Biochemist: The target is a DUF2007 domain-containing protein from Bacteroidota.

Target sequence: MENDWKRIKIFTNAIEAEIVKQMLEENGIPAVVLNKQDSSYLFGKIELYVNENAIEIAERLIEEAEGDR

Starting minibinder: GEKEIEELASAFYSLAKYLFNKGELEKFKKVVRTYVRLFKKTGLTRFLFRYPEVFELKSIEEGLRKVEEALERAGIPEKFVEEAMRRAREALQ

This is the structural model for those sequences.
């Protein structure tokens, strides 16, 4: 398995993080959501990772989906 | 129009938030996947990244009804709505 997973985006909203993950996967890009928020404290970061060889493609897809154009 | 898209985003986020807050994390993920797949198929993915107004739901059934109504108002063809609702209900079993 390719071993270099890189964080490409940070969220504070778990719903948005899952949406982006599912959007990437529907476009053939495996993605992992790592929730560093402690459920007891409900603070911290929700991180999205992709393989390093997919960073540019993933960032382009996210930008296009977020674009208000 | 834009009002219908905003209402759809609100309904979808409200259902997803309900599942997440209930701790139904696997159901939450499956439902999000189901509707993201629909939105990609129908060209509606861009509204997913807005800040929709989220409302309180009394039940999953209310959330499903509101999403279905919003999908129909957004002009999504009936057969796509029916398939997505069927898959969402399966994910929630």
């Amino acid at each position: 398995m390719e071993n270099d997973w890189k964080r490409i985006k940070i969220f504070t909203n778990a719903i948005e993080a899952e949406i982006v993950k599912q959007m990437l996967e529907e476009n053939g890009i495996p993605a992992v959501v790592l929730n560093k928020q402690d459920s007891s404290y409900l603070f911290g970061k929700i991180e999205l990772y992709v393989n390093e060889n997919a960073i540019e493609i993933a960032e382009r897809l996210i930008e296009e989906a977020e674009g208000d154009r | 129009g834009e009002k219908e898209i905003e209402e759809l985003a609100s309904a979808f986020y409200s259902l997803a938030k309900y599942l997440f807050n209930k701790g139904e994390l696997e159901k939450f993920k499956k439902v999000v996947r189901t509707y993201v797949r629909l939105f990609k198929k129908t060209g509606l993915t861009r509204f997913l990244f807005r800040y929709p107004e989220v409302f309180e739901l009394k039940s999953i059934e209310e959330g499903l009804r509101k999403v279905e109504e919003a999908l129909e108002r957004a002009g999504i063809p009936e057969k796509f709505v029916e398939e997505a609702m069927r898959r969402a209900r399966e994910a929630l079993q």

Structural biologist: All structures and binding effects here are computed, and none has been tested experimentally.

Biochemist: What happens with A16I and V36Q in the binder?

Structural biologist: That variant ranks far worse, with no reliable binding pose. In helix 1, A16 only grazes target I15, while V36 in helix 2 rests against target Q22 and M23. Isoleucine adds bulk and glutamine puts a polar group beside methionine, so either could be responsible.

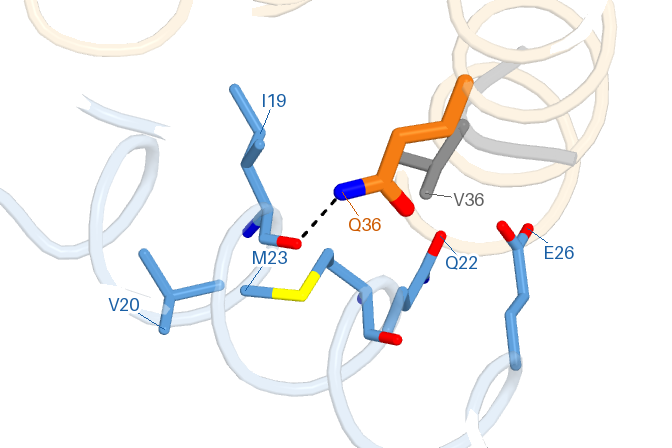
V36Q near target Q22 and M23, with the old side chain gray, the new one orange and target residues blue. Dashes in these pictures mark polar contacts in a single prediction; some don't hold up in repeat predictions, and the text doesn't count them.

Biochemist: How about V36M with K40R?

Structural biologist: They are predicted to weaken binding. M36 adds target I19 to valine's contacts. Further along helix 2, R40 gains a hydrogen bond to target N27 but loses lysine's bond to the E26 backbone. That exchange may be unfavorable, or methionine may fit less neatly.

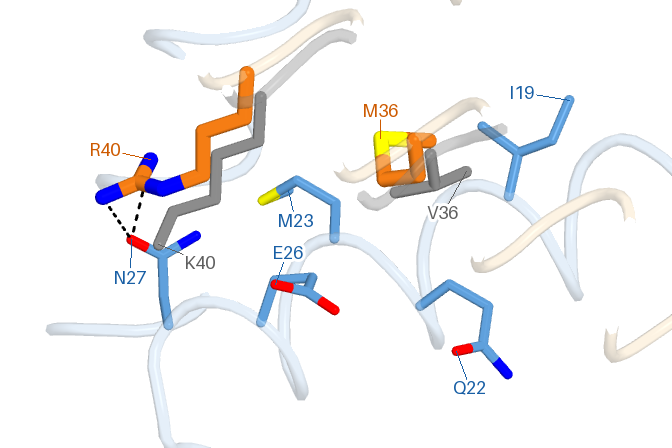
V36M and K40R with target I19, M23, E26 and N27.

Biochemist: And V32H with F49R?

Structural biologist: This ranks far worse, and its placement is uncertain. V32 in helix 2 normally meets target E18, I19 and Q22, and the loop residue F49 covers target V20, M23, A65 and E66. Both mutations put polar groups against partly hydrophobic surfaces, which probably costs favorable burial.

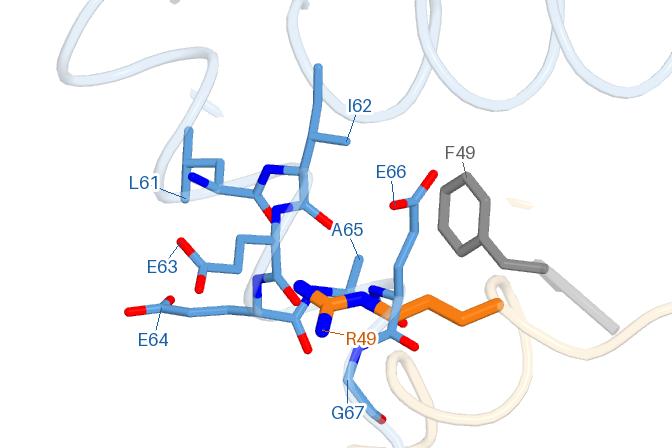
F49R near target A65 and E66, with the variant overlaid on the earlier pose.

Biochemist: What do Y13N and F28L do?

Structural biologist: They are expected to hurt. Y13 in helix 1 lies across target I15, E16 and I19, whereas asparagine only brushes the two isoleucines. In helix 2, leucine loses F28's contacts with target I15 and E18. The smaller side chains seem to lack the reach.

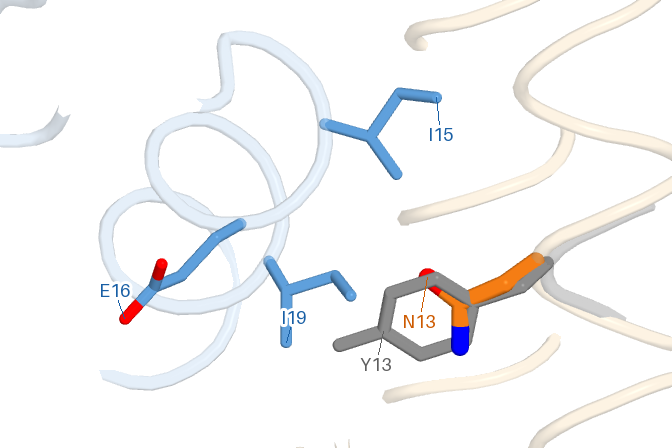
Y13N beside target I15, E16 and I19.

Biochemist: What about F12L and T45I?

Structural biologist: The pair is predicted to strengthen binding and becomes the template. L12 in helix 1 gives up target I19, which binder F49 now contacts. In helix 3, T45 hardly reached target A65, while isoleucine settles against M23. That hydrophobic pairing may help, though neither mutation is isolated.

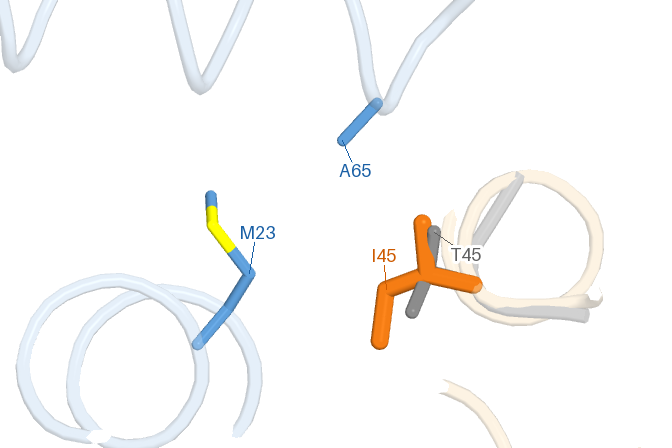
T45I with target M23 and A65.

Biochemist: How do K29N and R33N fare?

Structural biologist: They rank far worse. Both helix 2 asparagines hydrogen-bond to target Q22, and N33 also bonds to E26, where arginine made only glancing contact. However, K29's contact with target E18 disappears. Removing two positive charges near an acidic surface may outweigh the new bonds.

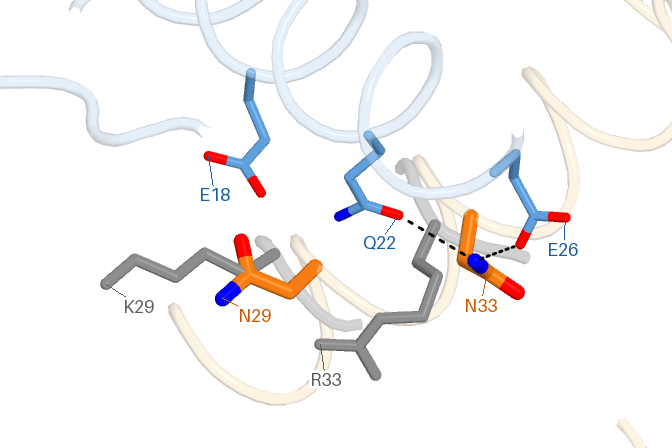
K29N and R33N facing target E18, Q22 and E26.

Biochemist: And F20L with P52G?

Structural biologist: These are expected to help, and both enter the template. In helix 1, L20 only skims target A14 and I15, where phenylalanine rested on A14. Loop position 52 makes no lasting contact either way. Elsewhere, binder Y13 and Y51 gain hydrogen bonds to target N13 and E16, respectively, and V36 reaches E26. Perhaps glycine lets the loop settle differently.

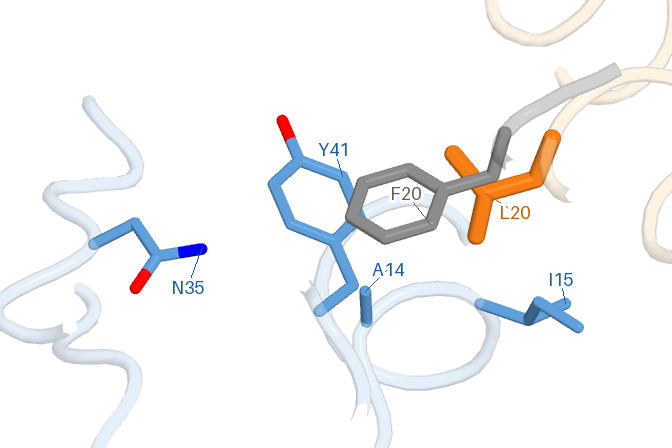
F20L near target A14 and I15.

Biochemist: What comes of K29R and V32P?

Structural biologist: Predicted binding weakens sharply, and no dependable pose emerges. Arginine preserves the charge beside target E18. Proline is the likelier problem, since it can distort helix 2 just where valine meets target E18, I19 and Q22.

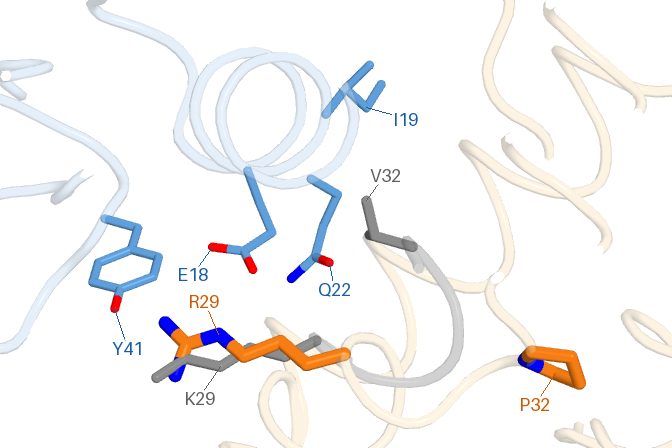
K29R and V32P near target E18, I19 and Q22, overlaid on the earlier pose.

Biochemist: What about F28S and L48Y?

Structural biologist: The variant ranks far worse. Serine retains only a faint touch on target I15 and loses E18. In helix 3, Y48 keeps leucine's contacts with target I19 and M23 and adds A65, but the binder shifts, and K17, V32 and V36 each lose a contact. Removing one ring and adding another may unseat it.

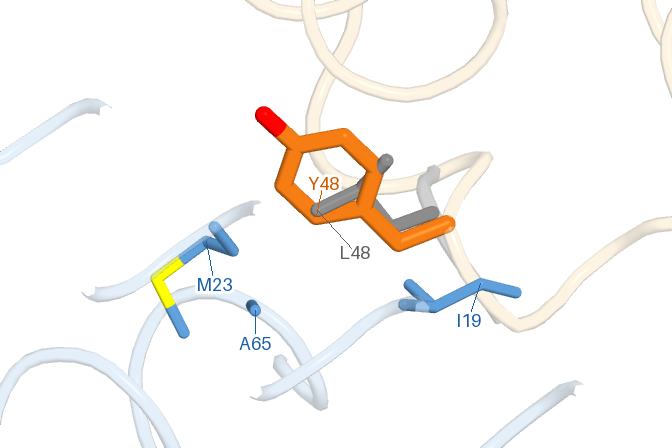
L48Y against target I19, M23 and A65.

Biochemist: And L48W with F49Y?

Structural biologist: They are expected to hurt badly. W48 trades target M23 for A65. In this template F49 spans target E16, I19, V20, A65 and E66, but tyrosine keeps only E66. Binder Y13 also loses its bond to target N13. The larger neighbors may not fit together here.

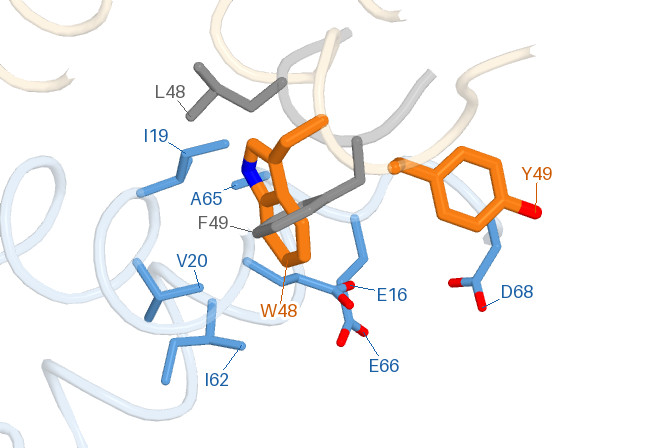
L48W and F49Y among target E16, I19, V20, A65 and E66.

Biochemist: How do Y35F and F49A compare?

Structural biologist: They rank worse than the template. Position 35 in helix 2 loses target I19. A49 forms backbone-mediated hydrogen bonds with target A65 and R69 but abandons phenylalanine's broad contact patch. Those bonds apparently cannot replace the lost hydrophobic cover.

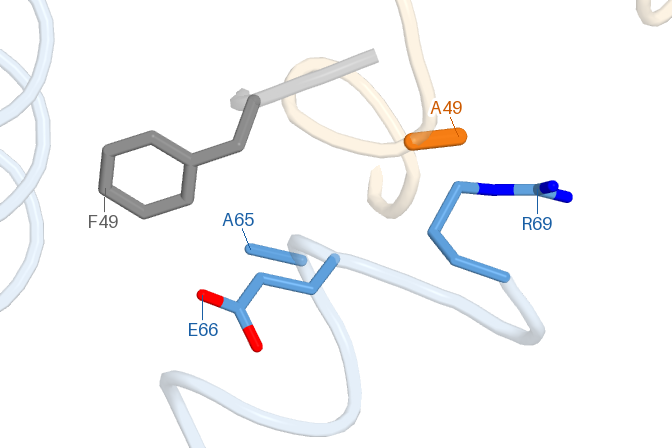
F49A near target A65, E66 and R69, with the old binder overlaid on the new pose.

Biochemist: What about L20F with N21D?

Structural biologist: Predicted binding is essentially unchanged, so the template stays. The restored phenylalanine sits more fully against target A14 and I15, while neither residue at helix 1 position 21 holds a contact. This hints that leucine 20 was not the main source of the earlier gain, though aspartate could mask an effect.

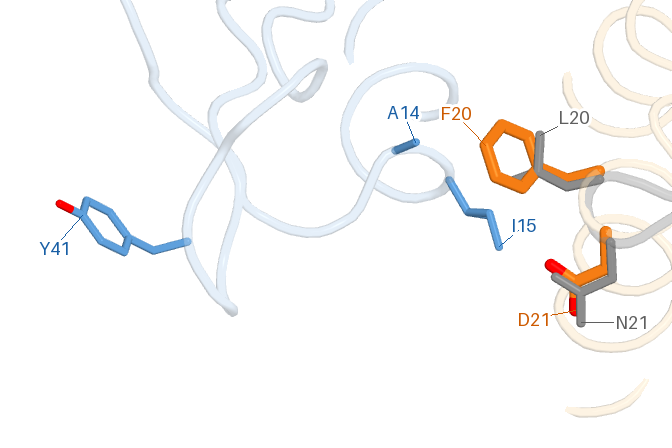
L20F and N21D, shown with target A14 and I15.

Biochemist: And V36F with K40R?

Structural biologist: Together they are predicted to weaken binding greatly. V36 touches target I19, Q22, M23 and E26, but phenylalanine keeps only the last two. R40 replaces the bond to target E26's backbone with a salt bridge, and binder L48 loses target M23. The ring may be too bulky for valine's place.

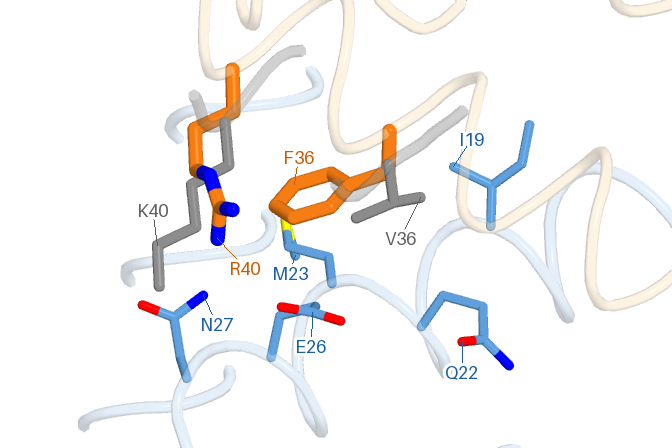
V36F and K40R beside target I19, Q22, M23 and E26.

Biochemist: What happens with Y13W and F49K?

Structural biologist: That combination ranks far worse. W13 covers target I15, E16 and I19 but lacks tyrosine's bond to N13. K49 forms salt bridges with target E16 and E66, yet loses I19, V20 and A65 and approaches the positively charged target K9. Charge pairing seems a poor substitute for hydrophobic contact here.

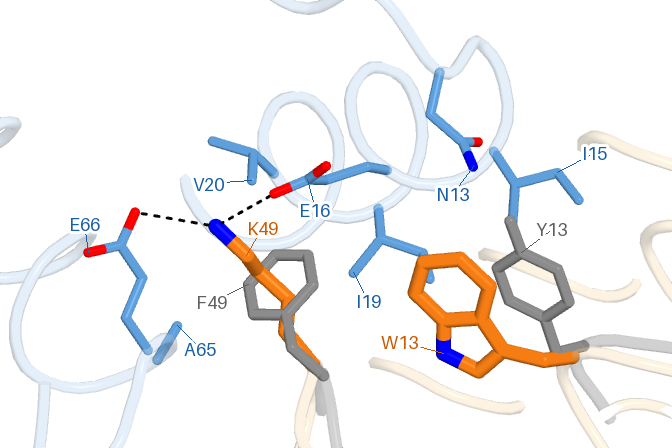
Y13W and F49K with target N13, E16, I19, V20 and E66.

Biochemist: How about V32N and V36M?

Structural biologist: They are expected to hurt severely, leaving the binder without a credible pose. Both valines contact target I19 and Q22 from successive helical turns. M36 kept a pose in an earlier variant, which casts suspicion on the polar N32, although the template differed then.

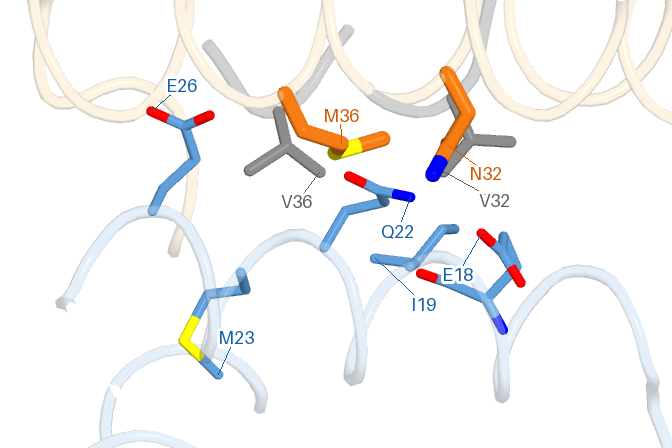
V32N and V36M near target I19, Q22 and M23, overlaid on the earlier pose.

Biochemist: And F28L with V36K?

Structural biologist: These rank far worse, with no trustworthy placement. The ring against target I15 and E18 is removed, and a charge replaces the valine beside target I19 and M23. Burying lysine there would probably be costly.

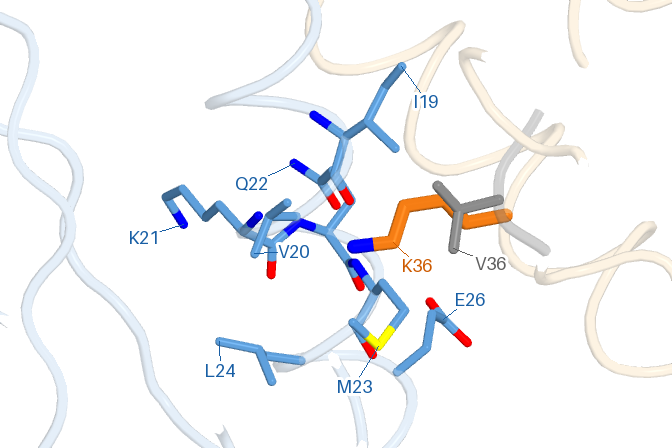
V36K near target I19, M23 and E26, overlaid on the earlier pose.

Biochemist: What do T34V and F49L do?

Structural biologist: They are predicted to strengthen binding, and both are carried forward. Position 34 in helix 2 has no stable target contact before or after. L49 keeps target E16, I19, V20 and E66, losing A65, while binder K29 and R33 gain backbone-mediated hydrogen bonds with target Q22. Leucine may preserve the hydrophobic cover with an easier fit, but V34 could also contribute.

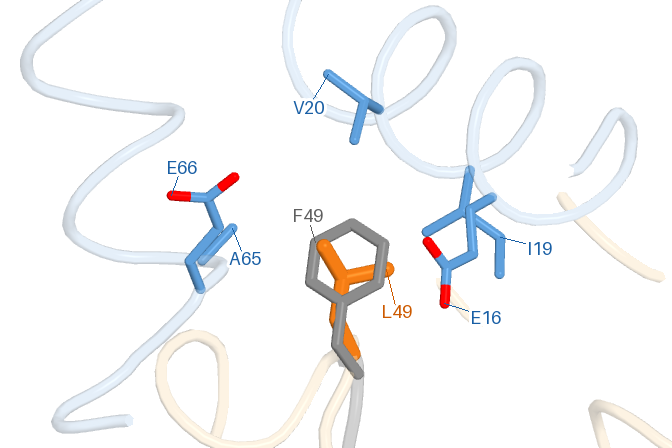
F49L among target E16, I19, V20, A65 and E66.

Biochemist: What about I45T with F55P?

Structural biologist: They rank about the same, and the template is kept. Threonine meets target E64 and A65 just as isoleucine now does, and loop position 55 makes no persistent contact. Binder Y13 loses target I19 without apparent cost. Isoleucine 45 seems dispensable in this setting.

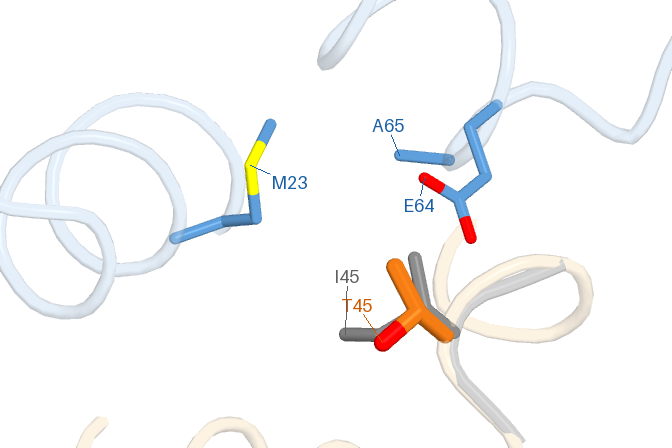
I45T near target M23, E64 and A65.

Biochemist: And I45M with R46V?

Structural biologist: A large weakening of binding is predicted. M45 moves from target E64 and A65 onto I19 and M23. Its helix 3 neighbor V46 contacts target E16, A65 and E66, where arginine only skirted residues 64 to 68. Both form backbone bonds with A65, but the binder shifts: Y13 loses target I19, and V36 and K40 lose E26. The local gains seem to come at the other helices' expense.

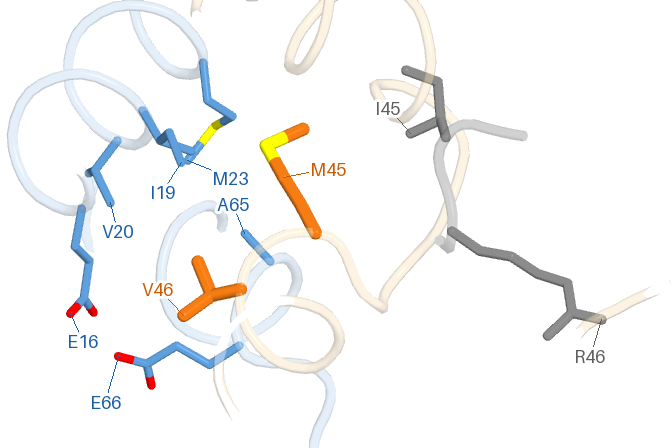
I45M and R46V near target E16, I19, M23 and A65, with the old binder overlaid on the new pose.

Biochemist: Which design is best overall?

Structural biologist: The one carrying F12L, F20L, T34V, T45I, F49L and P52G. It ranks far better than the start and has a confidently predicted interface.

Final sequence: GEKEIEELASALYSLAKYLLNKGELEKFKKVVRVYVRLFKKTGLIRFLLRYGEVFELKSIEEGLRKVEEALERAGIPEKFVEEAMRRAREALQ

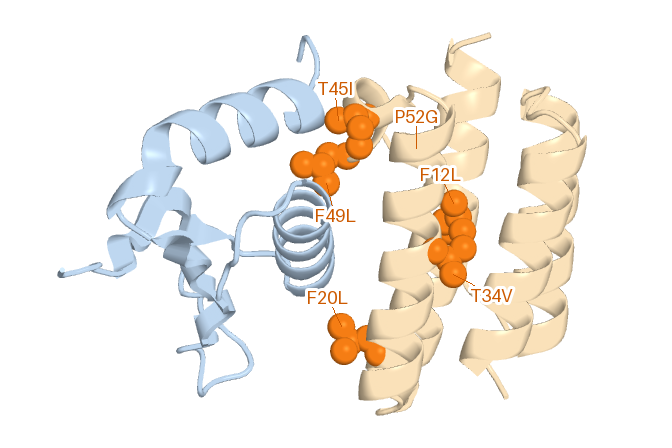
The final complex, with the target pale blue, the binder pale orange and side chains that differ from the start as orange spheres.

Biochemist: So what does this target want from a binder?

Structural biologist: The predictions favor close-fitting hydrophobic cover over target I15, I19, V20 and M23. That means compact valines at binder positions 32 and 36, leucines at 48 and 49, and aromatic reach from Y13, F28 and Y35. Polar contacts border this patch: binder Y13 with target N13, Y51 with E16, K29 and R33 with Q22, and R37 and K40 with E26. Position 20 appears to accept leucine or phenylalanine, and 45 isoleucine or threonine.

The mutations came in pairs, so individual roles remain inferences. Still, the predictions argue against polar residues or proline at 32, longer or bulkier residues at 36, large rings at 48, and charge or a tiny side chain at 49. They also disfavor shrinking 13 and 28 or removing the positive charges at 29 and 33 together. Extra hydrogen bonds and salt bridges are not expected to compensate for losing the hydrophobic fit.